# Substitutions in a nanobody against a chitin-binding domain protein

The surface covered by the nanobody was mostly loop, a patch of exposed aromatic rings and a methionine mixed with polar and acidic side chains. It belonged to a chitin-binding type-2 domain-containing protein from Thermomonosporaceae. Every structure here was computed, and every effect on binding was a prediction from the modelled interface rather than a measurement.

Target: MHTTLSKLTATAAAAVALTSLYPAAAHAGQAVRSFVYKGQTCEDHSYDRTASYHCWAGPPDAQMYQTQARCSDGSYKHGNYEWYTSKYFSLVSCPPGTSVTWSRPEPQYD

Starting nanobody: QVQLVESGGGLVQAGGSLRLSCAASGSTLRLYPTGWYRQAPGKQRELVAAITRKGKIIYADSVKGRFTLSRDNAKNTVYLQMNSLKPEDTAVYYCNVQKDGSYWGQGTQVTVSS

Numbering runs sequentially along each chain, not by an antibody scheme. In the starting model, the binder's Pro33, Tyr37, Ala50, Thr52 and Gln98 gathered around target Trp83. CDR2 also reached the target's Gln63, Met64, Tyr81 and C-terminal tail, while framework residues lay against its Tyr88. Each mutant was made from the best design so far, called the parent, and compared with it.

## Glutamate in place of Pro33, asparagine in place of Lys54

The Glu33/Asn54 mutant was predicted to bind far less avidly than the parent. Pro33 in CDR1 had rested on target Trp83, and Lys54 in CDR2 on target Asp110. The mutant could not be placed reliably, so I can only suggest that a carboxylate beside the indole, or the lost positive charge near Asp110, was unfavorable.

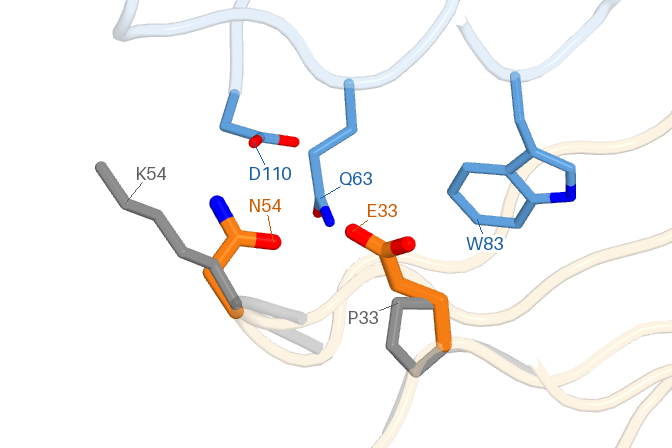
Glu33 and Asn54 laid onto the parent's pose near target Gln63, Trp83 and Asp110, with old side chains gray, new ones orange and target residues blue. In every panel, a dashed line is a polar contact in that particular model; only those that persist from model to model count as bonds in the text.

## Tyrosine in place of Thr52, asparagine in place of Tyr59

This CDR2 mutant lost predicted affinity. Thr52 had packed against target Trp83 and hydrogen-bonded to Asp110, whereas Tyr59 only grazed target Tyr81. No dependable pose emerged, though a large ring may have fitted poorly in the threonine's space.

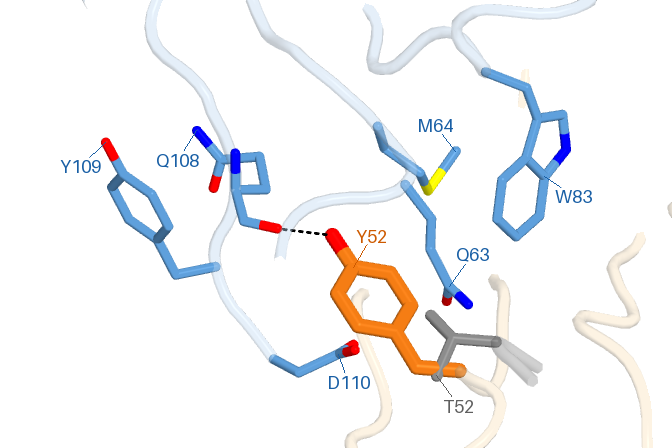
Tyrosine in place of Thr52, with target Gln63, Trp83 and Asp110.

## Glutamine in place of Lys56 and of Asn96

These substitutions left an essentially equivalent predicted binder, and the parent was kept. Lys56 in CDR2 had hydrogen-bonded to the backbone of target Tyr109; glutamine merely brushed that tail, suggesting the bond was dispensable. Position 96 in CDR3 stayed at the margin of target Trp83.

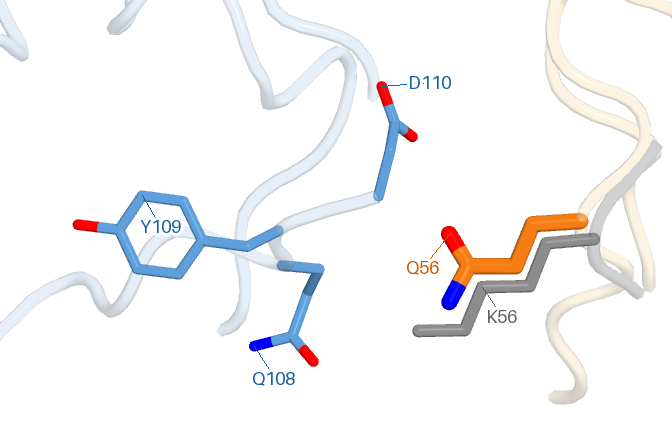
Glutamine in place of Lys56, with target Gln108, Tyr109 and Asp110.

## Glutamate in place of Ile51, leucine in place of Ile58

The Glu51/Leu58 mutant was expected to bind more avidly, and it became the parent. Leucine kept isoleucine's packing on target Met64 and Tyr81 and also reached Gln108, while position 51 hardly met the target in either form. The different branching may have fitted better, but the two CDR2 substitutions were not separated.

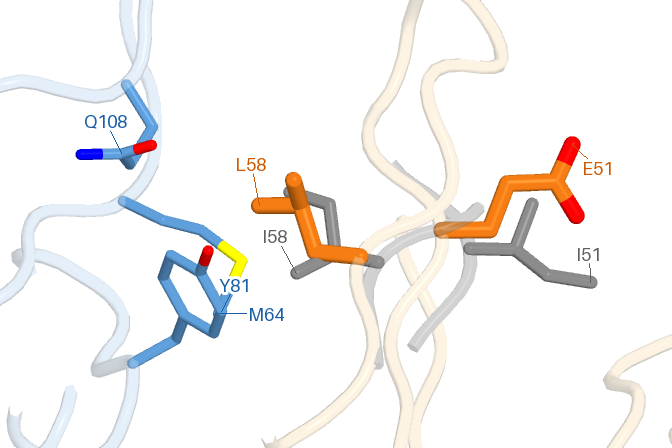
Leu58 and Glu51, with target Met64, Tyr81 and Gln108.

## Glycine in place of Pro33, asparagine in place of Leu58, threonine in place of Ser102

This mutant gained greatly in predicted affinity, and all three substitutions were carried forward. Gly33 gave up proline's packing on target Trp83, Asn58 packed only on target Tyr81, and Thr102 in CDR3 came just within reach of target Thr85. The binder's Thr52 picked up target Gln63, while its Leu47 left Met64. Trimming side chains perhaps let the loops settle differently, but the contacts alone did not explain so large a gain.

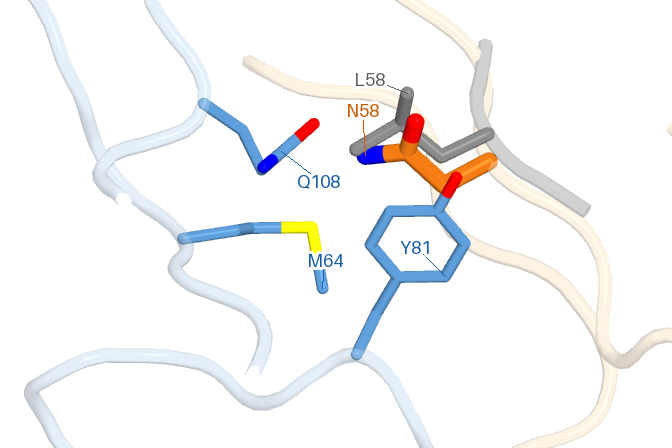
Asparagine in place of Leu58, with target Met64, Tyr81 and Gln108.

## Serine in place of Thr52, methionine in place of Asn58, arginine in place of Gln98

Together these made a much poorer predicted binder. Ser52 kept the hydrogen bond to target Asp110 but lost threonine's packing on Met64 and Asp110, so the missing methyl may have mattered. Met58 added contacts with target Met64 and Gln108, and Arg98 reproduced glutamine's with Trp83 and Thr85.

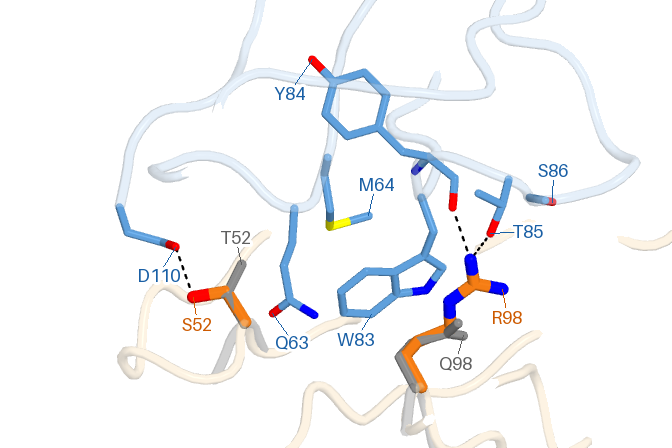
Ser52 and Arg98, with target Gln63, Met64, Trp83, Thr85 and Asp110.

## Methionine in place of Thr34, lysine in place of Thr52

The Met34/Lys52 mutant was predicted to bind far less avidly. Position 34 in CDR1 remained peripheral. Lys52 traded the hydrogen bond with target Asp110 for bonds to the Gln108 and Tyr109 backbone, and its packing shifted from Gln63 to Trp83. A new salt bridge from the binder's Arg53 to Asp110 evidently did not compensate.

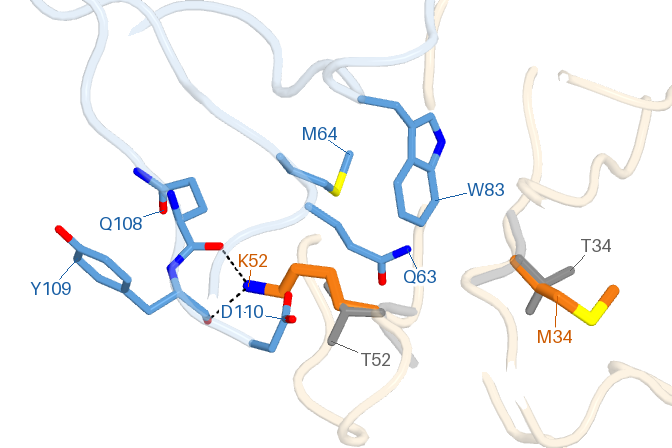
Lys52 and Met34, with target Gln63, Met64, Trp83 and Gln108 to Asp110.

## Glutamine in place of Glu51, tyrosine in place of Arg53, alanine in place of Tyr59

This CDR2 mutant lost affinity in the prediction. Tyr53 preserved arginine's packing and main-chain hydrogen bond with target Gln63, and positions 51 and 59 remained marginal. The contacts offered no clear cause, although removing a positive charge near the target's acidic C-terminus could have contributed.

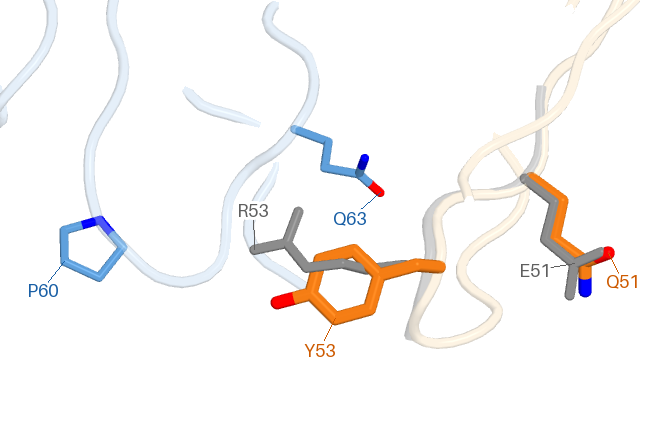
Tyr53 and Gln51, with target Pro60 and Gln63.

## Glycine in place of Ala50, isoleucine in place of Glu51

These CDR2 substitutions gave a better predicted binder, which became the parent. Gly50 surrendered alanine's packing on target Met64 and Trp83, but framework Leu47 now lay against both, and the binder's Asn58 reached Met64. Removing the methyl may have let its neighbors close in. Restoring the original Ile51, still barely in contact, could also have helped.

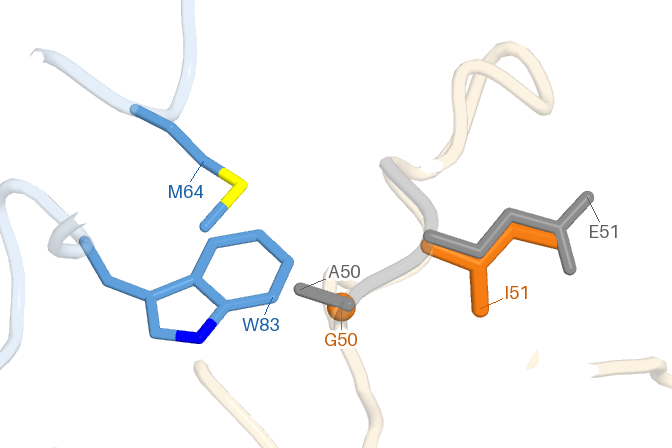
Gly50 and Ile51, with target Met64 and Trp83.

## Phenylalanine in place of Ile51, glutamate in place of Arg53

The Phe51/Glu53 mutant was expected to bind much less avidly. In this parent, Arg53 hydrogen-bonded to both target Gln63 and the backbone of Pro60. Glutamate held Gln63 but lost Pro60, as one would expect of a side chain unable to donate to a carbonyl. Phe51 made no more contact than isoleucine had.

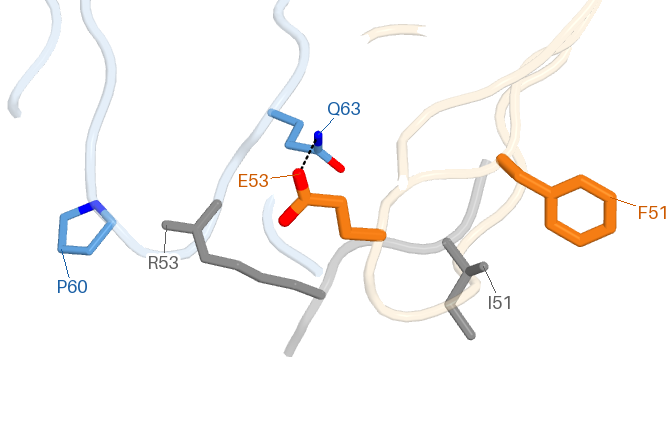
Glu53 and Phe51, with target Pro60 and Gln63.

## Histidine in place of Arg53, threonine in place of Asn58, aspartate in place of Lys99

Predicted affinity fell steeply in this mutant. His53 also kept target Gln63 and lost Pro60, perhaps for lack of reach. Thr58 retained target Tyr81 but not Met64, and Asp99 in CDR3 lost lysine's faint contact with target Thr85. The binder's Leu47 moved from Trp83 toward Tyr81.

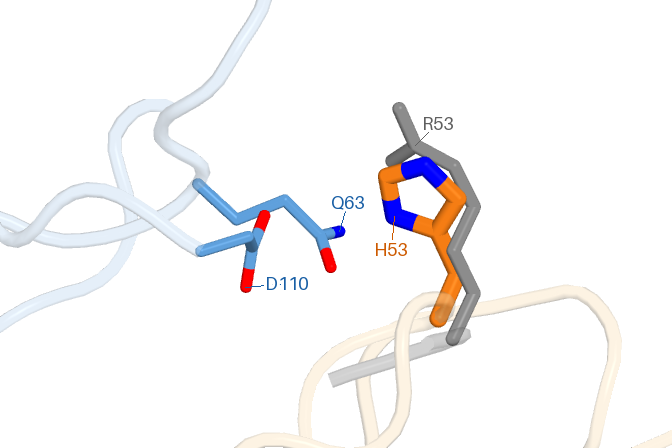
Histidine in place of Arg53, with the parent laid onto the new pose, near target Gln63 and Asp110.

## Glycine in place of Tyr32, threonine in place of Gly33, aspartate in place of Asn96

These made a far poorer predicted binder, despite new contacts. Thr33 packed on target Trp83 and Asp96 hydrogen-bonded to it, where both predecessors had only skimmed it. Gly32 lost a slight contact with target Gln63, and the binder's Thr52 came away from Gln63 and Met64. Filling the space beside the indole may have displaced CDR2.

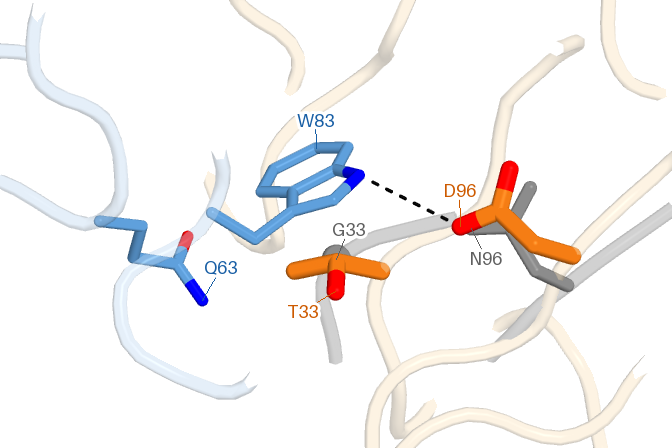
Thr33 and Asp96, with target Gln63 and Trp83.

## Isoleucine in place of Asn58, serine in place of Thr102

This return to two starting residues was predicted to bind far less avidly. Ile58 added target Gln108 to asparagine's contacts, but the binder's Thr52 lost Met64. Ser102 lacked the hydrogen bond that Thr102 made in this parent to the backbone of target Thr85. Either loss could have been responsible.

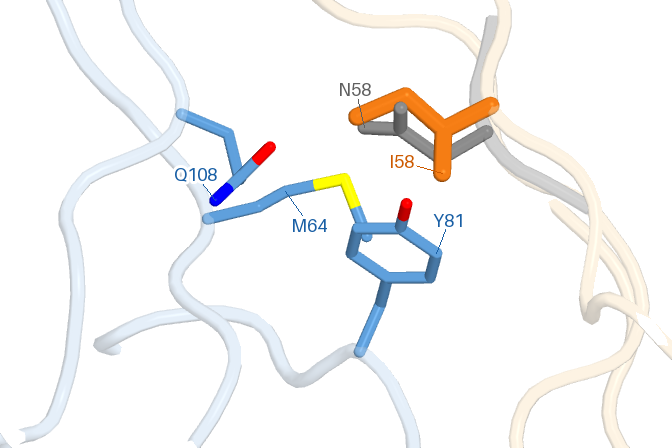
Isoleucine in place of Asn58, with target Met64, Tyr81 and Gln108.

## Glycine in place of Asn58, glutamine in place of Gly101

The Gly58/Gln101 mutant lost predicted affinity. Without a side chain, position 58 scarcely reached target Met64 or Tyr81, and the binder's Leu47 and Thr52 also left Met64. Gains elsewhere, including a hydrogen bond from framework Tyr37 to target Ser86, apparently fell short. Position 101 in CDR3 still only grazed target Thr85.

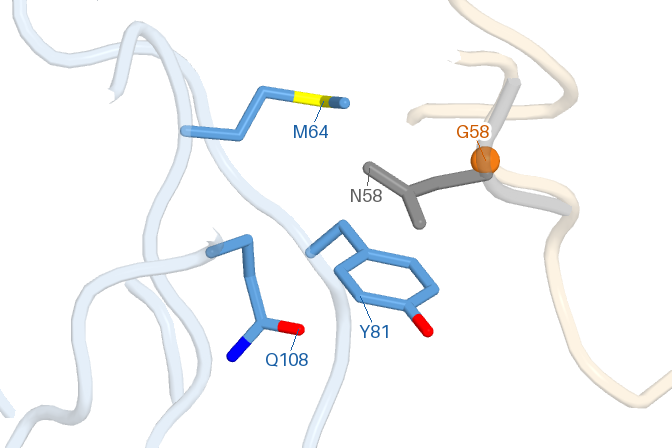
Glycine in place of Asn58, with target Met64, Tyr81 and Gln108.

## Phenylalanine in place of Gly33, arginine in place of Thr34, asparagine in place of Thr52

The result was a much poorer predicted binder. Phe33 found no stable partner, whereas Arg34 now packed on target Trp83. Asn52 kept the hydrogen bond to target Asp110 but exchanged Met64 for Trp83. In CDR3, Gln98 lost target Trp83 and Thr85, and Thr102 lost its bond to Thr85, suggesting that a bulkier CDR1 had pushed that loop away.

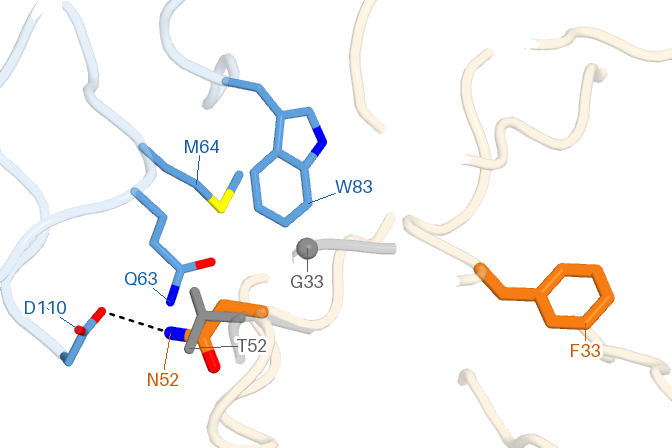
Asn52 and Phe33, with target Gln63, Met64, Trp83 and Asp110.

## Tyrosine in place of Gly33, histidine in place of Asn58, proline in place of Gly101

This mutant was expected to bind far less avidly. It put rings where the glycines had lightly touched target Trp83 and Thr85, and where asparagine had packed on Met64 and Tyr81. Crowding or a strained backbone was plausible, but its pose was too uncertain to tell.

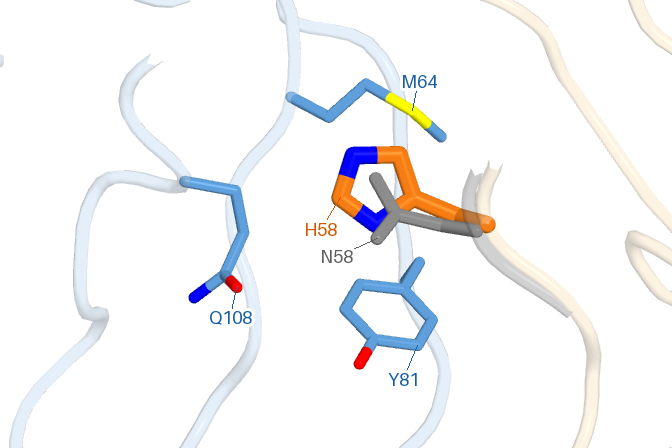
Histidine in place of Asn58, laid onto the parent's pose, with target Met64, Tyr81 and Gln108.

## Leucine in place of Gly50, serine in place of Asn58

Predicted affinity dropped sharply, and no reliable complex was obtained. Leucine may have overfilled the space Gly50 left beside target Trp83, while serine offered less than asparagine to pack on target Met64 and Tyr81.

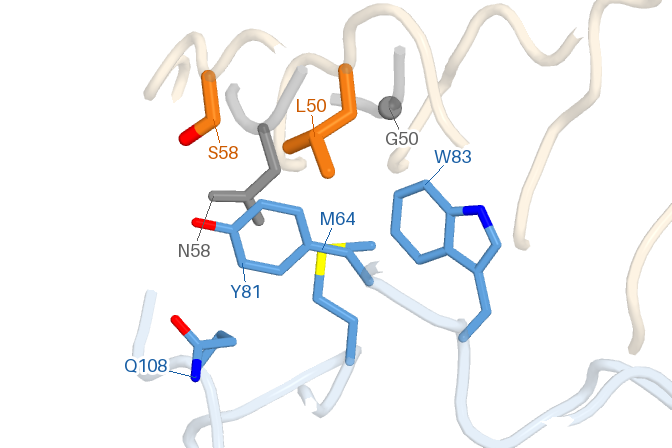
Ser58 and Leu50, with target Met64, Tyr81, Trp83 and Gln108.

## Isoleucine in place of Thr52, tyrosine in place of Gln98

These produced a far poorer predicted binder. Both new side chains packed against the target, but Ile52 could not hydrogen-bond to its Asp110, and Tyr98 lost the bond to its Thr85. The binder's Lys56 also released target Tyr109, although Arg53 gained a salt bridge to Asp110. Packing seemed a poor replacement for these polar contacts.

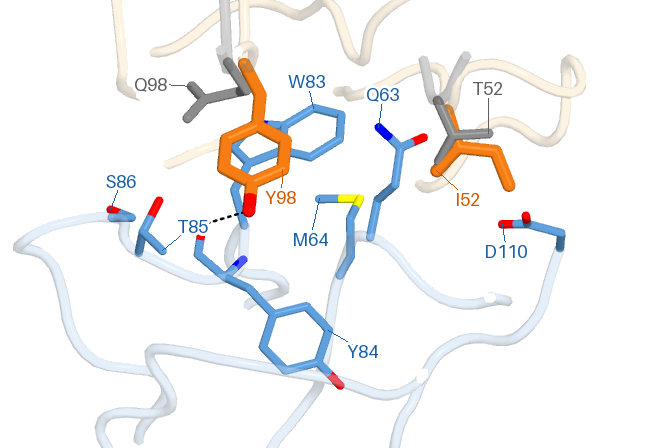
Ile52 and Tyr98, with target Gln63, Met64, Trp83, Thr85 and Asp110.

## Aspartate in place of Gly50, phenylalanine in place of Gly101

The Asp50/Phe101 mutant was predicted to bind much less avidly. The glycines had lain at the edges of target Trp83 and Thr85, respectively. With no trustworthy pose, burying a charge near the indole and Met64 was only a possible explanation.

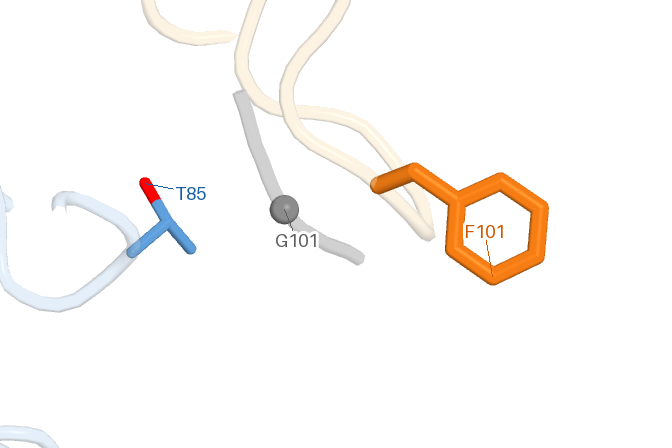
Phenylalanine in place of Gly101, laid onto the parent's pose, with target Thr85.

## The final design and what the target wants

The best design was the parent obtained with Gly50 and the restored Ile51. It differed from the start by glycine in place of Pro33 and of Ala50, asparagine in place of Ile58, and threonine in place of Ser102. It was predicted to bind far better than the start, with a confidently modelled interface.

Final nanobody: QVQLVESGGGLVQAGGSLRLSCAASGSTLRLYGTGWYRQAPGKQRELVAGITRKGKINYADSVKGRFTLSRDNAKNTVYLQMNSLKPEDTAVYYCNVQKDGTYWGQGTQVTVSS

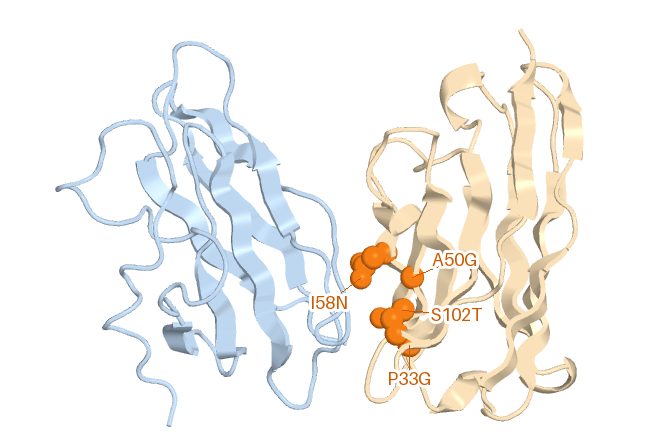
The final complex, with the target pale blue, the binder pale orange and side chains that differ from the start as orange spheres.

The predictions favored a binder that left room around target Trp83, with glycine at positions 33 and 50 and packing supplied by Tyr37, Leu47 and Gln98. The unvaried framework also contributed Tyr37's hydrogen bond to target Glu82, Asp61's to His78, and the packing of Arg45 and Trp104 on Tyr88.

In CDR2, they favored threonine at 52, small enough to fit by target Gln63 and Met64 while hydrogen-bonding to Asp110. They preferred a long, positive donor at 53, where arginine reached the target's Pro60 backbone, and a compact amide at 58 against its Met64 and Tyr81. In CDR3, Gln98 and Thr102 provided polar partners for target Thr85.

Since substitutions always came in groups, each preference is an inference. The predictions argued against bulky or acidic residues at 33 and 50, against replacing Thr52 or Arg53, and against adding contacts for their own sake, which often accompanied weaker predicted binding.